# Nanobody design against an Undibacterium phospholipid transport protein

An arginine stands out at this site, a long, charged side chain at the edge of a mostly hydrophobic helical surface. It belongs to the target, the phospholipid transport system transporter-binding protein from Undibacterium. The binder is a nanobody (VHH). However plausible they seem, the structures and binding effects described here are all computed, not measured.

Target sequence: MYTVTGELSHDNANAVVAAGLSAIAAGQSAFDLSALTKIDSSAVAVMIAWQRQAIQKGVQLQFSGYSASLLSLLALYGLNEQFQLHTPERH

Starting nanobody: QVQLVETGGGLVQPGGSLRLSCTASGFTLSGEILTWYRQAPGKQRELVAVIEDEGNGPNYTDSVRGRFTISRDNTKNMVYLQMNSLKPEDTAVYYCNVISDNSWGQGTQVTVSS

A model of the two together, with the target as the first chain:
Amino acid sequence: MYTVTGELSHDNANAVVAAGLSAIAAGQSAFDLSALTKIDSSAVAVMIAWQRQAIQKGVQLQFSGYSASLLSLLALYGLNEQFQLHTPERH
Amino acid sequence: QVQLVETGGGLVQPGGSLRLSCTASGFTLSGEILTWYRQAPGKQRELVAVIEDEGNGPNYTDSVRGRFTISRDNTKNMVYLQMNSLKPEDTAVYYCNVISDNSWGQGTQVTVSS
Repeated sequence: MYTVTGELSHDNANAVVAAGLSAIAAGQSAFDLSALTKIDSSAVAVMIAWQRQAIQKGVQLQFSGYSASLLSLLALYGLNEQFQLHTPERH
Repeated sequence: QVQLVETGGGLVQPGGSLRLSCTASGFTLSGEILTWYRQAPGKQRELVAVIEDEGNGPNYTDSVRGRFTISRDNTKNMVYLQMNSLKPEDTAVYYCNVISDNSWGQGTQVTVSS
């Protein structure tokens, strides 16, 4: 399981993308988002980048520990069904 | 090393259209995930549109879906944002960006005012 840390924001998106791509290349497919300290709309682009590389490697990514705010962002962009998410623990 | 230059902004009436262009230098856009962001006064910069080089079609924030179209021209190393049916709430500085590189240009101002 790969734990994503730090900020997932437009100021830091490229670093977060690169770290996740390295984890996918190392064979990790379970991403834990619970340690993220800040999330903005750039999270959408970051997750698309990870998913594209995972698809190229034939890997299905699973995401856990995400906030209600992230779910709302994904829905805003019509992506709430594009990713494998653990069943939300609220709503 | 990577440079992004946004152009095409301006003053437009509600219901009008603008086409933004972004020219990239220092790298090639082929294979990259390209984005348009915007930042209105006093607000956080927000993702407006994202386009992959291959795979799924473009994605848009809900408030612009059906009105804005992101496109790319890899041969010209450019990305575009066609903005139709513009509203006052679209007033912002618009930025293009490449997700793999955290370079930001100066942006281009779009002002929608009656």

Numbering runs sequentially along each chain rather than by an antibody scheme. In the starting model, the binder's Ile33, Val50 and Glu52 gather around target Ile48, close to that arginine, target Arg52. The nanobody framework covers target His10, Ser41, Ser42, Val44, Leu76 and Tyr77. All substitutions are in the binder, and each variant is built on the running best, initially the starting design.

1. G31Y+N102L changes Gly31 in CDR1, whose backbone hydrogen-bonds to target Arg52, and Asn102 in CDR3, which bonds to the backbone of target Asp11 and rests against Asn14. Once these substitutions are made, the predicted interaction is severely undermined. No reliable pose emerges. Either side chain may fit poorly, and leucine cannot supply asparagine's hydrogen bond.

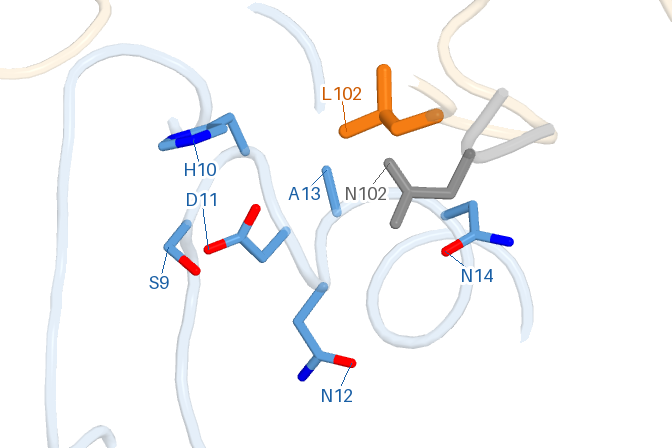
N102L overlaid on the earlier pose near target Asp11 and Asn14, with the old side chain gray, the new one orange and target residues blue. Dashes in these pictures mark polar contacts in a single prediction; the discussion ignores those that don't recur across predictions.

2. E54L+I99T alters Glu54 in CDR2, which has no lasting target contact, and Ile99 in CDR3, which lies against target Val17 and Ala45. With this pair, predicted binding suffers badly, and the nanobody cannot be placed with confidence. Shrinking a hydrophobic contact at position 99 is the likelier cause, though neither change is tested alone.

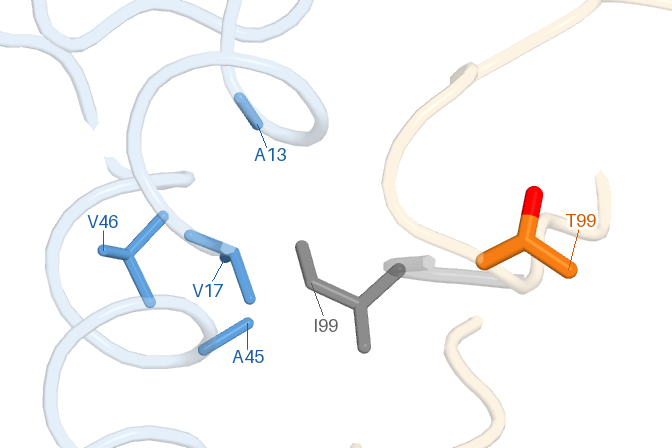
I99T overlaid on the earlier pose, with target Val17 and Ala45.

3. D101Q replaces a CDR3 aspartate that only grazes target Asn14. Relative to the running best, it strengthens the predicted association and is carried forward. Gln101 is just as peripheral, while binder Gly31 and Ile33 lose their contacts with target Arg52, and Asn102 its bond to target Asp11. Removing a negative charge may help, but the contacts do not explain the gain.

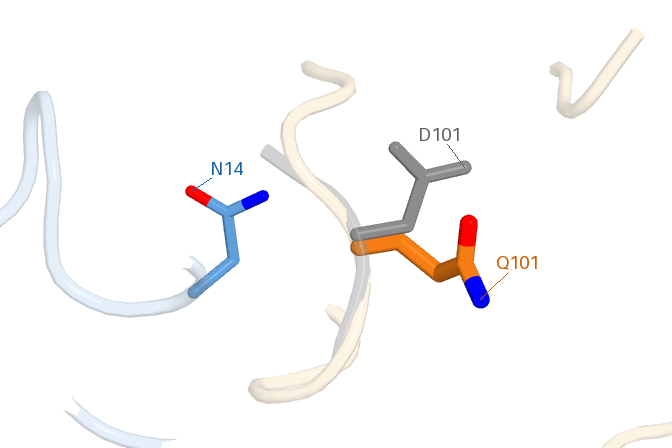
D101Q beside target Asn14.

4. S100M+N102G changes two CDR3 residues at target Asn14: Ser100 brushes it and Asn102 sits against it. Once both are made, the modelled interaction is strengthened, and the pair is kept. Met100 reaches target Val17, Ala18 and Leu21, while Gly102 scarcely meets Asn14. Covering that hydrophobic helix face with a flexible, nonpolar side chain is a plausible reason, although the glycine may contribute.

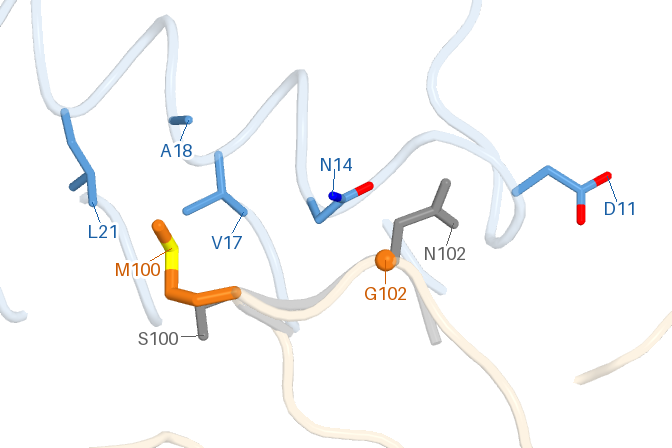
S100M+N102G with target Asn14, Val17, Ala18 and Leu21.

5. E52F replaces the CDR2 glutamate, which in the running best leans on target Ile48 and forms a salt bridge with target Arg52. Here, predicted binding suffers greatly. Phe52 touches both residues, and binder Tyr37 gains a hydrogen bond to target Ser42, but these contacts apparently cannot make up for the lost charge pair.

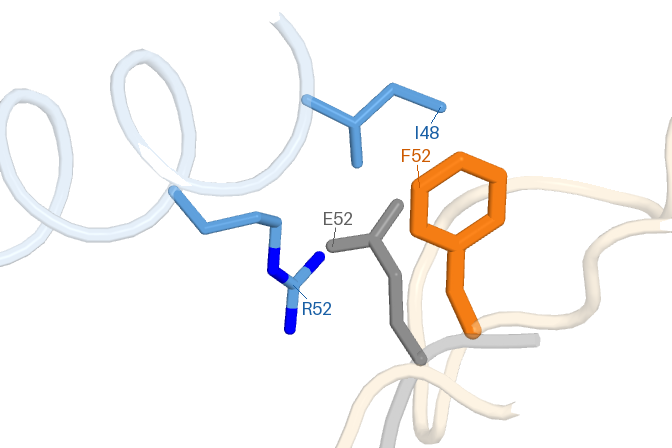
E52F beside target Ile48 and Arg52.

6. E52R+G55Q changes the same salt-bridging glutamate along with Gly55, a CDR2 residue in marginal contact with target Arg52. Relative to the running best, the computed association is much weaker. The model finds no dependable pose. Two arginines facing each other would be expected to repel, though Gln55 may share the blame.

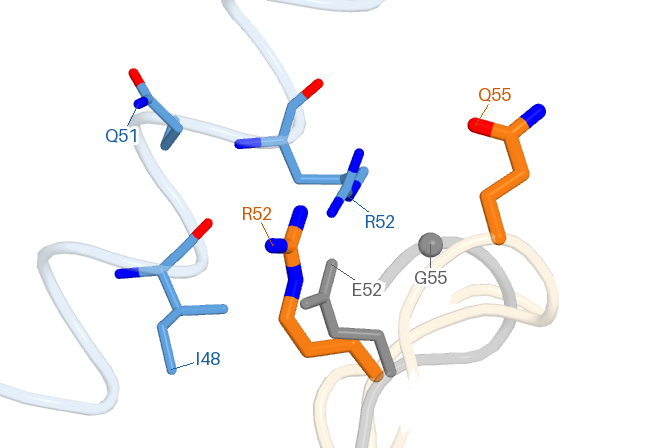
E52R+G55Q overlaid on the earlier pose, with target Ile48, Gln51 and Arg52.

7. E52K exchanges only the glutamate that meets target Ile48 and Arg52. Once it is made, the predicted interaction is severely undermined, again without a convincing pose. This isolates the charge reversal and supports the inference that target Arg52 favors an acidic partner.

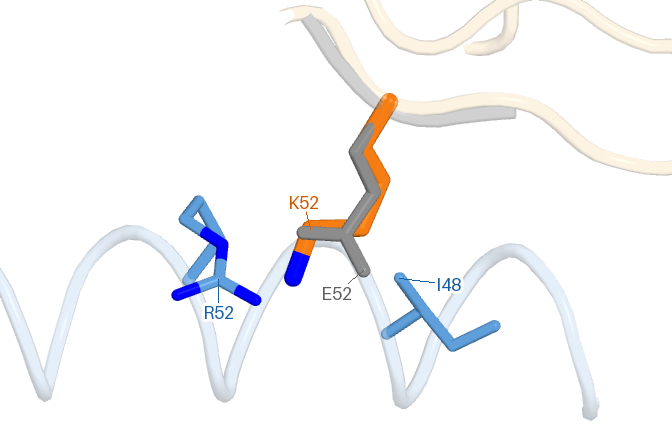
E52K overlaid on the earlier pose, with target Ile48 and Arg52.

8. G102R puts arginine in place of the CDR3 glycine that skims target Asn14. In this case, modelled binding suffers heavily. Arg102 makes fuller contact with Asn14, so the contacts alone do not account for the result. The loop may need glycine's flexibility, or may tolerate bulk and charge poorly here.

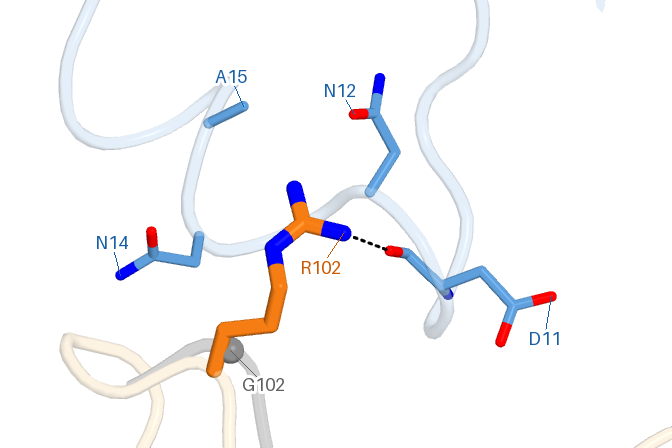
G102R near target Asp11, Asn12, Asn14 and Ala15.

9. I33Y+E52D changes Ile33 in CDR1, which rests on target Ile48 and Ala49, and the glutamate paired with target Arg52. Relative to the running best, the pair greatly weakens the predicted association, leaving no trustworthy pose. Aspartate keeps the charge but may lack the reach, and tyrosine may crowd the helix; the two effects cannot be separated.

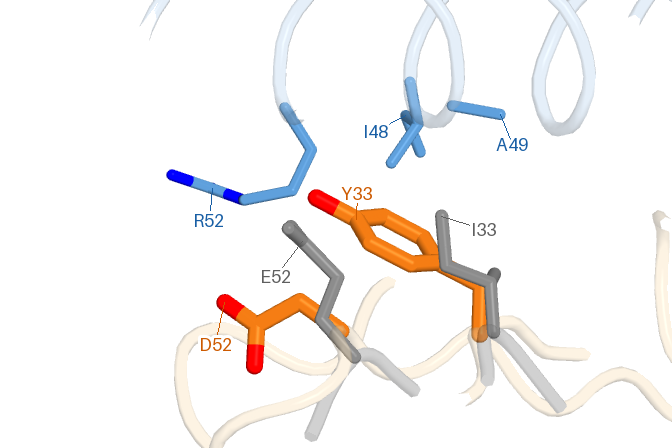
I33Y+E52D overlaid on the earlier pose, with target Ile48, Ala49 and Arg52.

10. I33L+N59V changes the same isoleucine and Asn59 in CDR2, which hydrogen-bonds to the backbone of target Tyr77 and touches Leu79. Once they are made, the predicted interaction is strengthened, and both join the running best. Leu33 keeps target Ile48 and Ala49 and adds Arg52, while Val59 nestles among target Ile48, Tyr77 and Leu79. Binder Gly31 regains its bond to Arg52, and binder Asn56 loses one to target Gln82. Better nonpolar fit probably outweighs the lost hydrogen bonds.

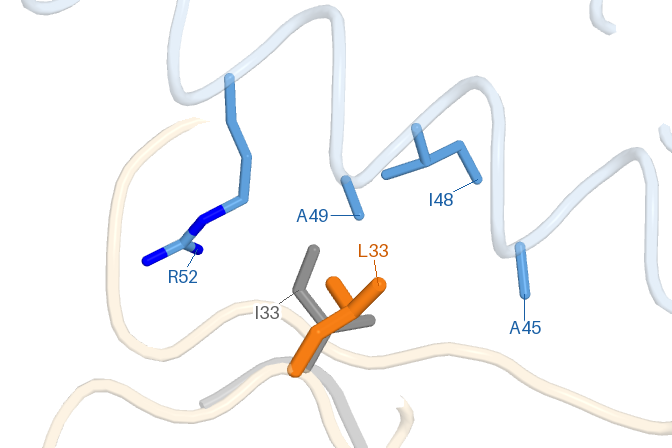
I33L with target Ala45, Ile48, Ala49 and Arg52.

11. L33N+G102D replaces the leucine lying across target Ile48, Ala49 and Arg52 and the glycine near target Asn14. With these substitutions, computed binding suffers sharply. Asn33 trades that packing for a hydrogen bond to Arg52, Asp102 hardly reaches Asn14, and binder Tyr37 comes away from target Ser42. Lost hydrophobic contact and the replacement of glycine could both matter.

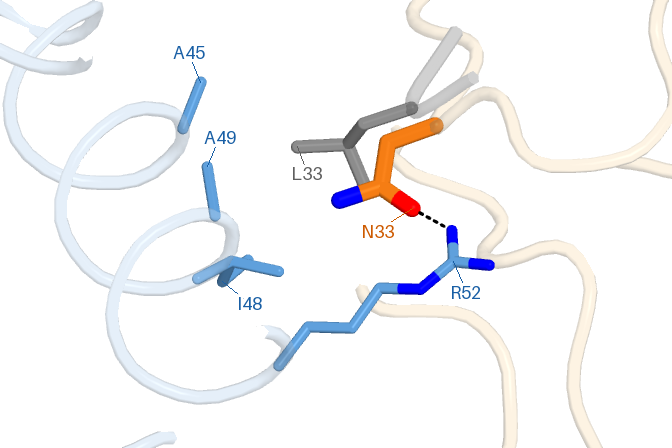
L33N facing target Ile48, Ala49 and Arg52.

12. D53Y+I99R alters Asp53 in CDR2, which has no stable target contact, and Ile99, seated on target Val17 and Ala45. Relative to the running best, the modelled association is far weaker. Tyr53 only brushes target Arg52, and Arg99 finds no lasting partner. Binder Met100 shifts from target Ala18 and Leu21 toward Asn14 and Ala45, and binder Glu52 loses its packing against Arg52. A long, charged side chain at 99 probably suits the nonpolar patch poorly.

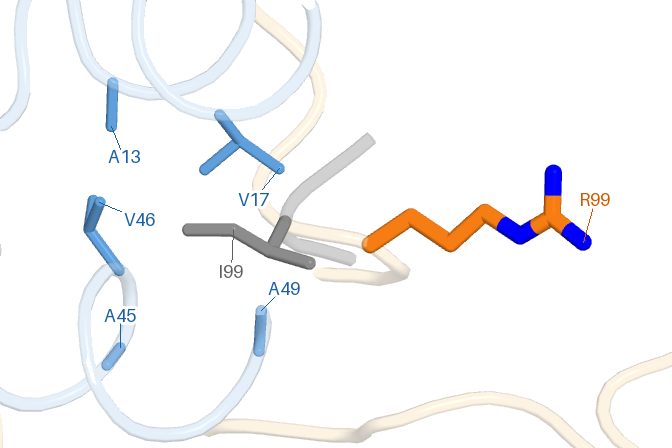
I99R near target Val17, Ala45 and Val46.

13. V50N+D53V changes Val50 in CDR2, which contacts target Ile48, and the unengaged Asp53. Once both are made, the predicted interaction is badly undermined. Asn50 keeps little contact with Ile48, and Val53 stays unengaged. Binder Ile99 and Met100 gain backbone hydrogen bonds with target Asn14, but Met100 leaves target Val17 and Ala18, and binder Glu52 no longer lies against Arg52. Placing a polar amide beside Ile48 is the likelier fault.

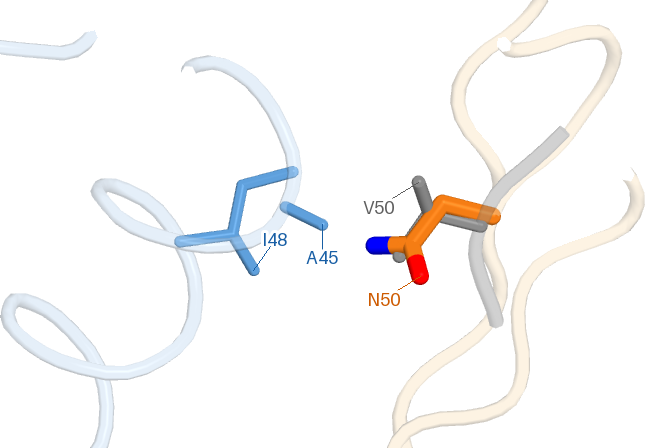
V50N beside target Ala45 and Ile48.

14. L33Q+V59W replaces Leu33, on target Ile48, Ala49 and Arg52, and Val59, on target Ile48, Tyr77 and Leu79. For this pair, predicted binding is essentially unaffected, and the running best stands. Gln33 touches target Ala45 and hydrogen-bonds to its backbone. Trp59 keeps Ile48 and Leu79 but not Tyr77, and binder Met100 loses target Ala18. The new bond or the broad ring may offset these losses.

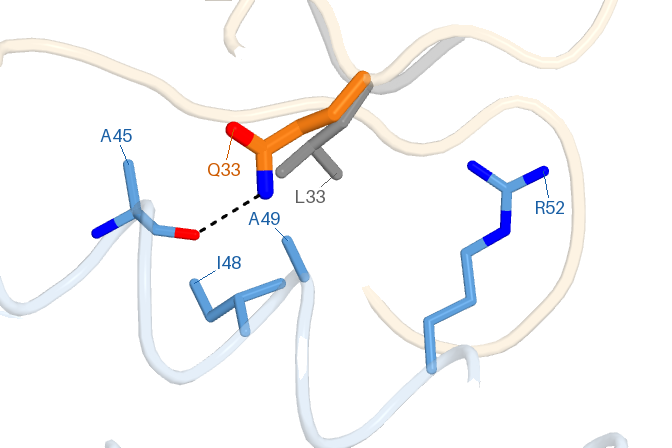
L33Q with target Ala45, Ile48, Ala49 and Arg52.

15. L33W+V59L changes the same two neighbors of target Ile48. Relative to the running best, it greatly weakens the computed association. Trp33 meets the same residues as leucine, but Leu59 misses target Tyr77. Binder Val50 and Glu52 both leave Ile48, and Gly31 loses its bond to target Arg52, suggesting that the bulky tryptophan props the surfaces apart.

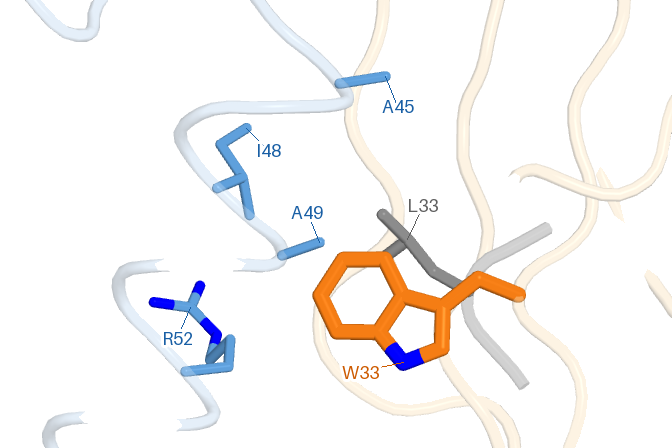
L33W facing target Ile48, Ala49 and Arg52.

16. V59N+Q101N replaces the valine among target Ile48, Tyr77 and Leu79 and the glutamine that grazes target Asn14. Once they are made, the predicted interaction is undermined. Asn59 recovers its bond to the Tyr77 backbone and keeps Leu79, but gives up packing with Ile48 and Tyr77. Asn101 remains peripheral, and binder Ile99 adds target Ala49. This fits a preference for nonpolar contact at 59, without isolating it.

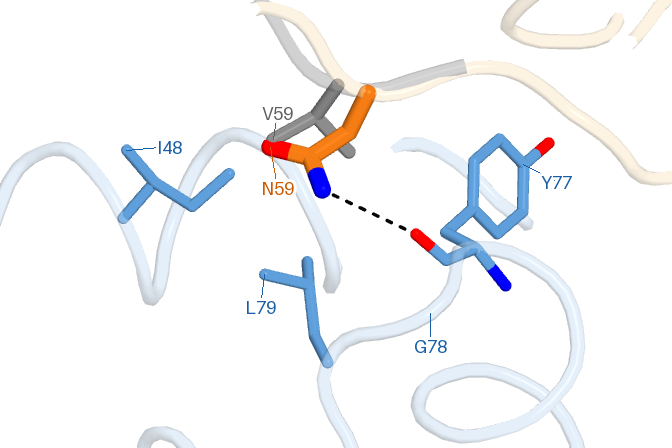
V59N with target Ile48, Tyr77, Gly78 and Leu79.

17. D53N+V59F changes Asp53, still without a steady partner, and the same valine on target Ile48, Tyr77 and Leu79. With this pair, modelled binding suffers. Asn53 remains unengaged and Phe59 misses Tyr77, while binder Leu33 loses target Ala49 and Met100 loses target Ala18. The ring may fit less snugly than valine and shift the nanobody.

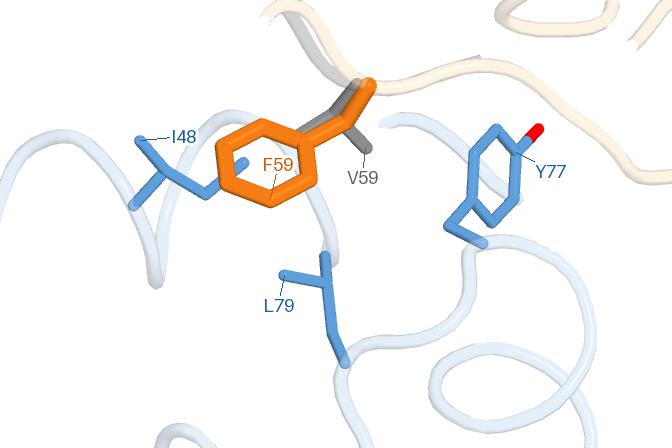
V59F among target Ile48, Tyr77 and Leu79.

The overall best is variant 10, which carries I33L+N59V+S100M+D101Q+N102G. It is predicted to bind far better than the starting design, and its interface is modelled with confidence.

Final nanobody: QVQLVETGGGLVQPGGSLRLSCTASGFTLSGELLTWYRQAPGKQRELVAVIEDEGNGPVYTDSVRGRFTISRDNTKNMVYLQMNSLKPEDTAVYYCNVIMQGSWGQGTQVTVSS

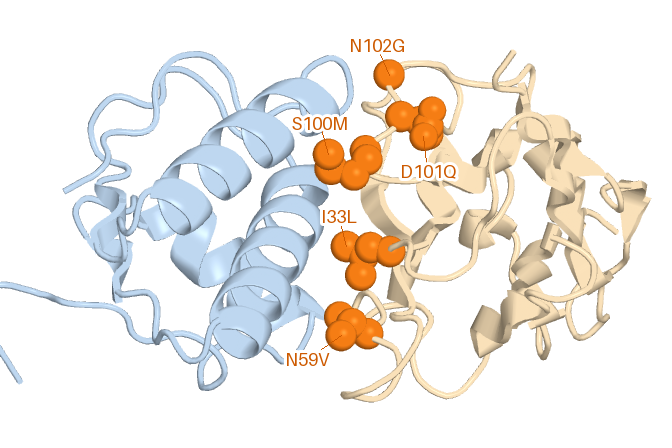
The final complex, with the target pale blue, the binder pale orange and side chains that differ from the start as orange spheres.

The predictions favor a binder that covers the target's nonpolar helices with aliphatic side chains. Around target Ile48, that means leucine at binder position 33 and valines at 50 and 59. Of the residues tried at 59, only valine packs against target Ile48, Tyr77 and Leu79 together, although Trp59 paired with Gln33 fares about as well. In CDR3, the favored arrangement has Ile99 on target Val17 and Ala45, Met100 on target Val17, Ala18 and Leu21, a neutral glutamine at 101 and glycine at 102.

The framework carries the rest of the modelled interface, though no variant tests it. Binder Arg45 and Trp104 meet target His10, Tyr37 meets target Ser42, and Leu47 spans target Ser41, Val44 and Tyr77. Binder Thr61, Asp62 and Arg65 engage target Leu76 or Tyr77.

Opposite target Arg52, the predictions favor glutamate at binder position 52, with the Gly31 backbone as an additional hydrogen-bond partner. Single substitutions argue against lysine or phenylalanine at 52 and arginine at 102. Paired substitutions argue, less directly, against aromatic bulk or asparagine at 33 and against polar or charged side chains at 50 and 99.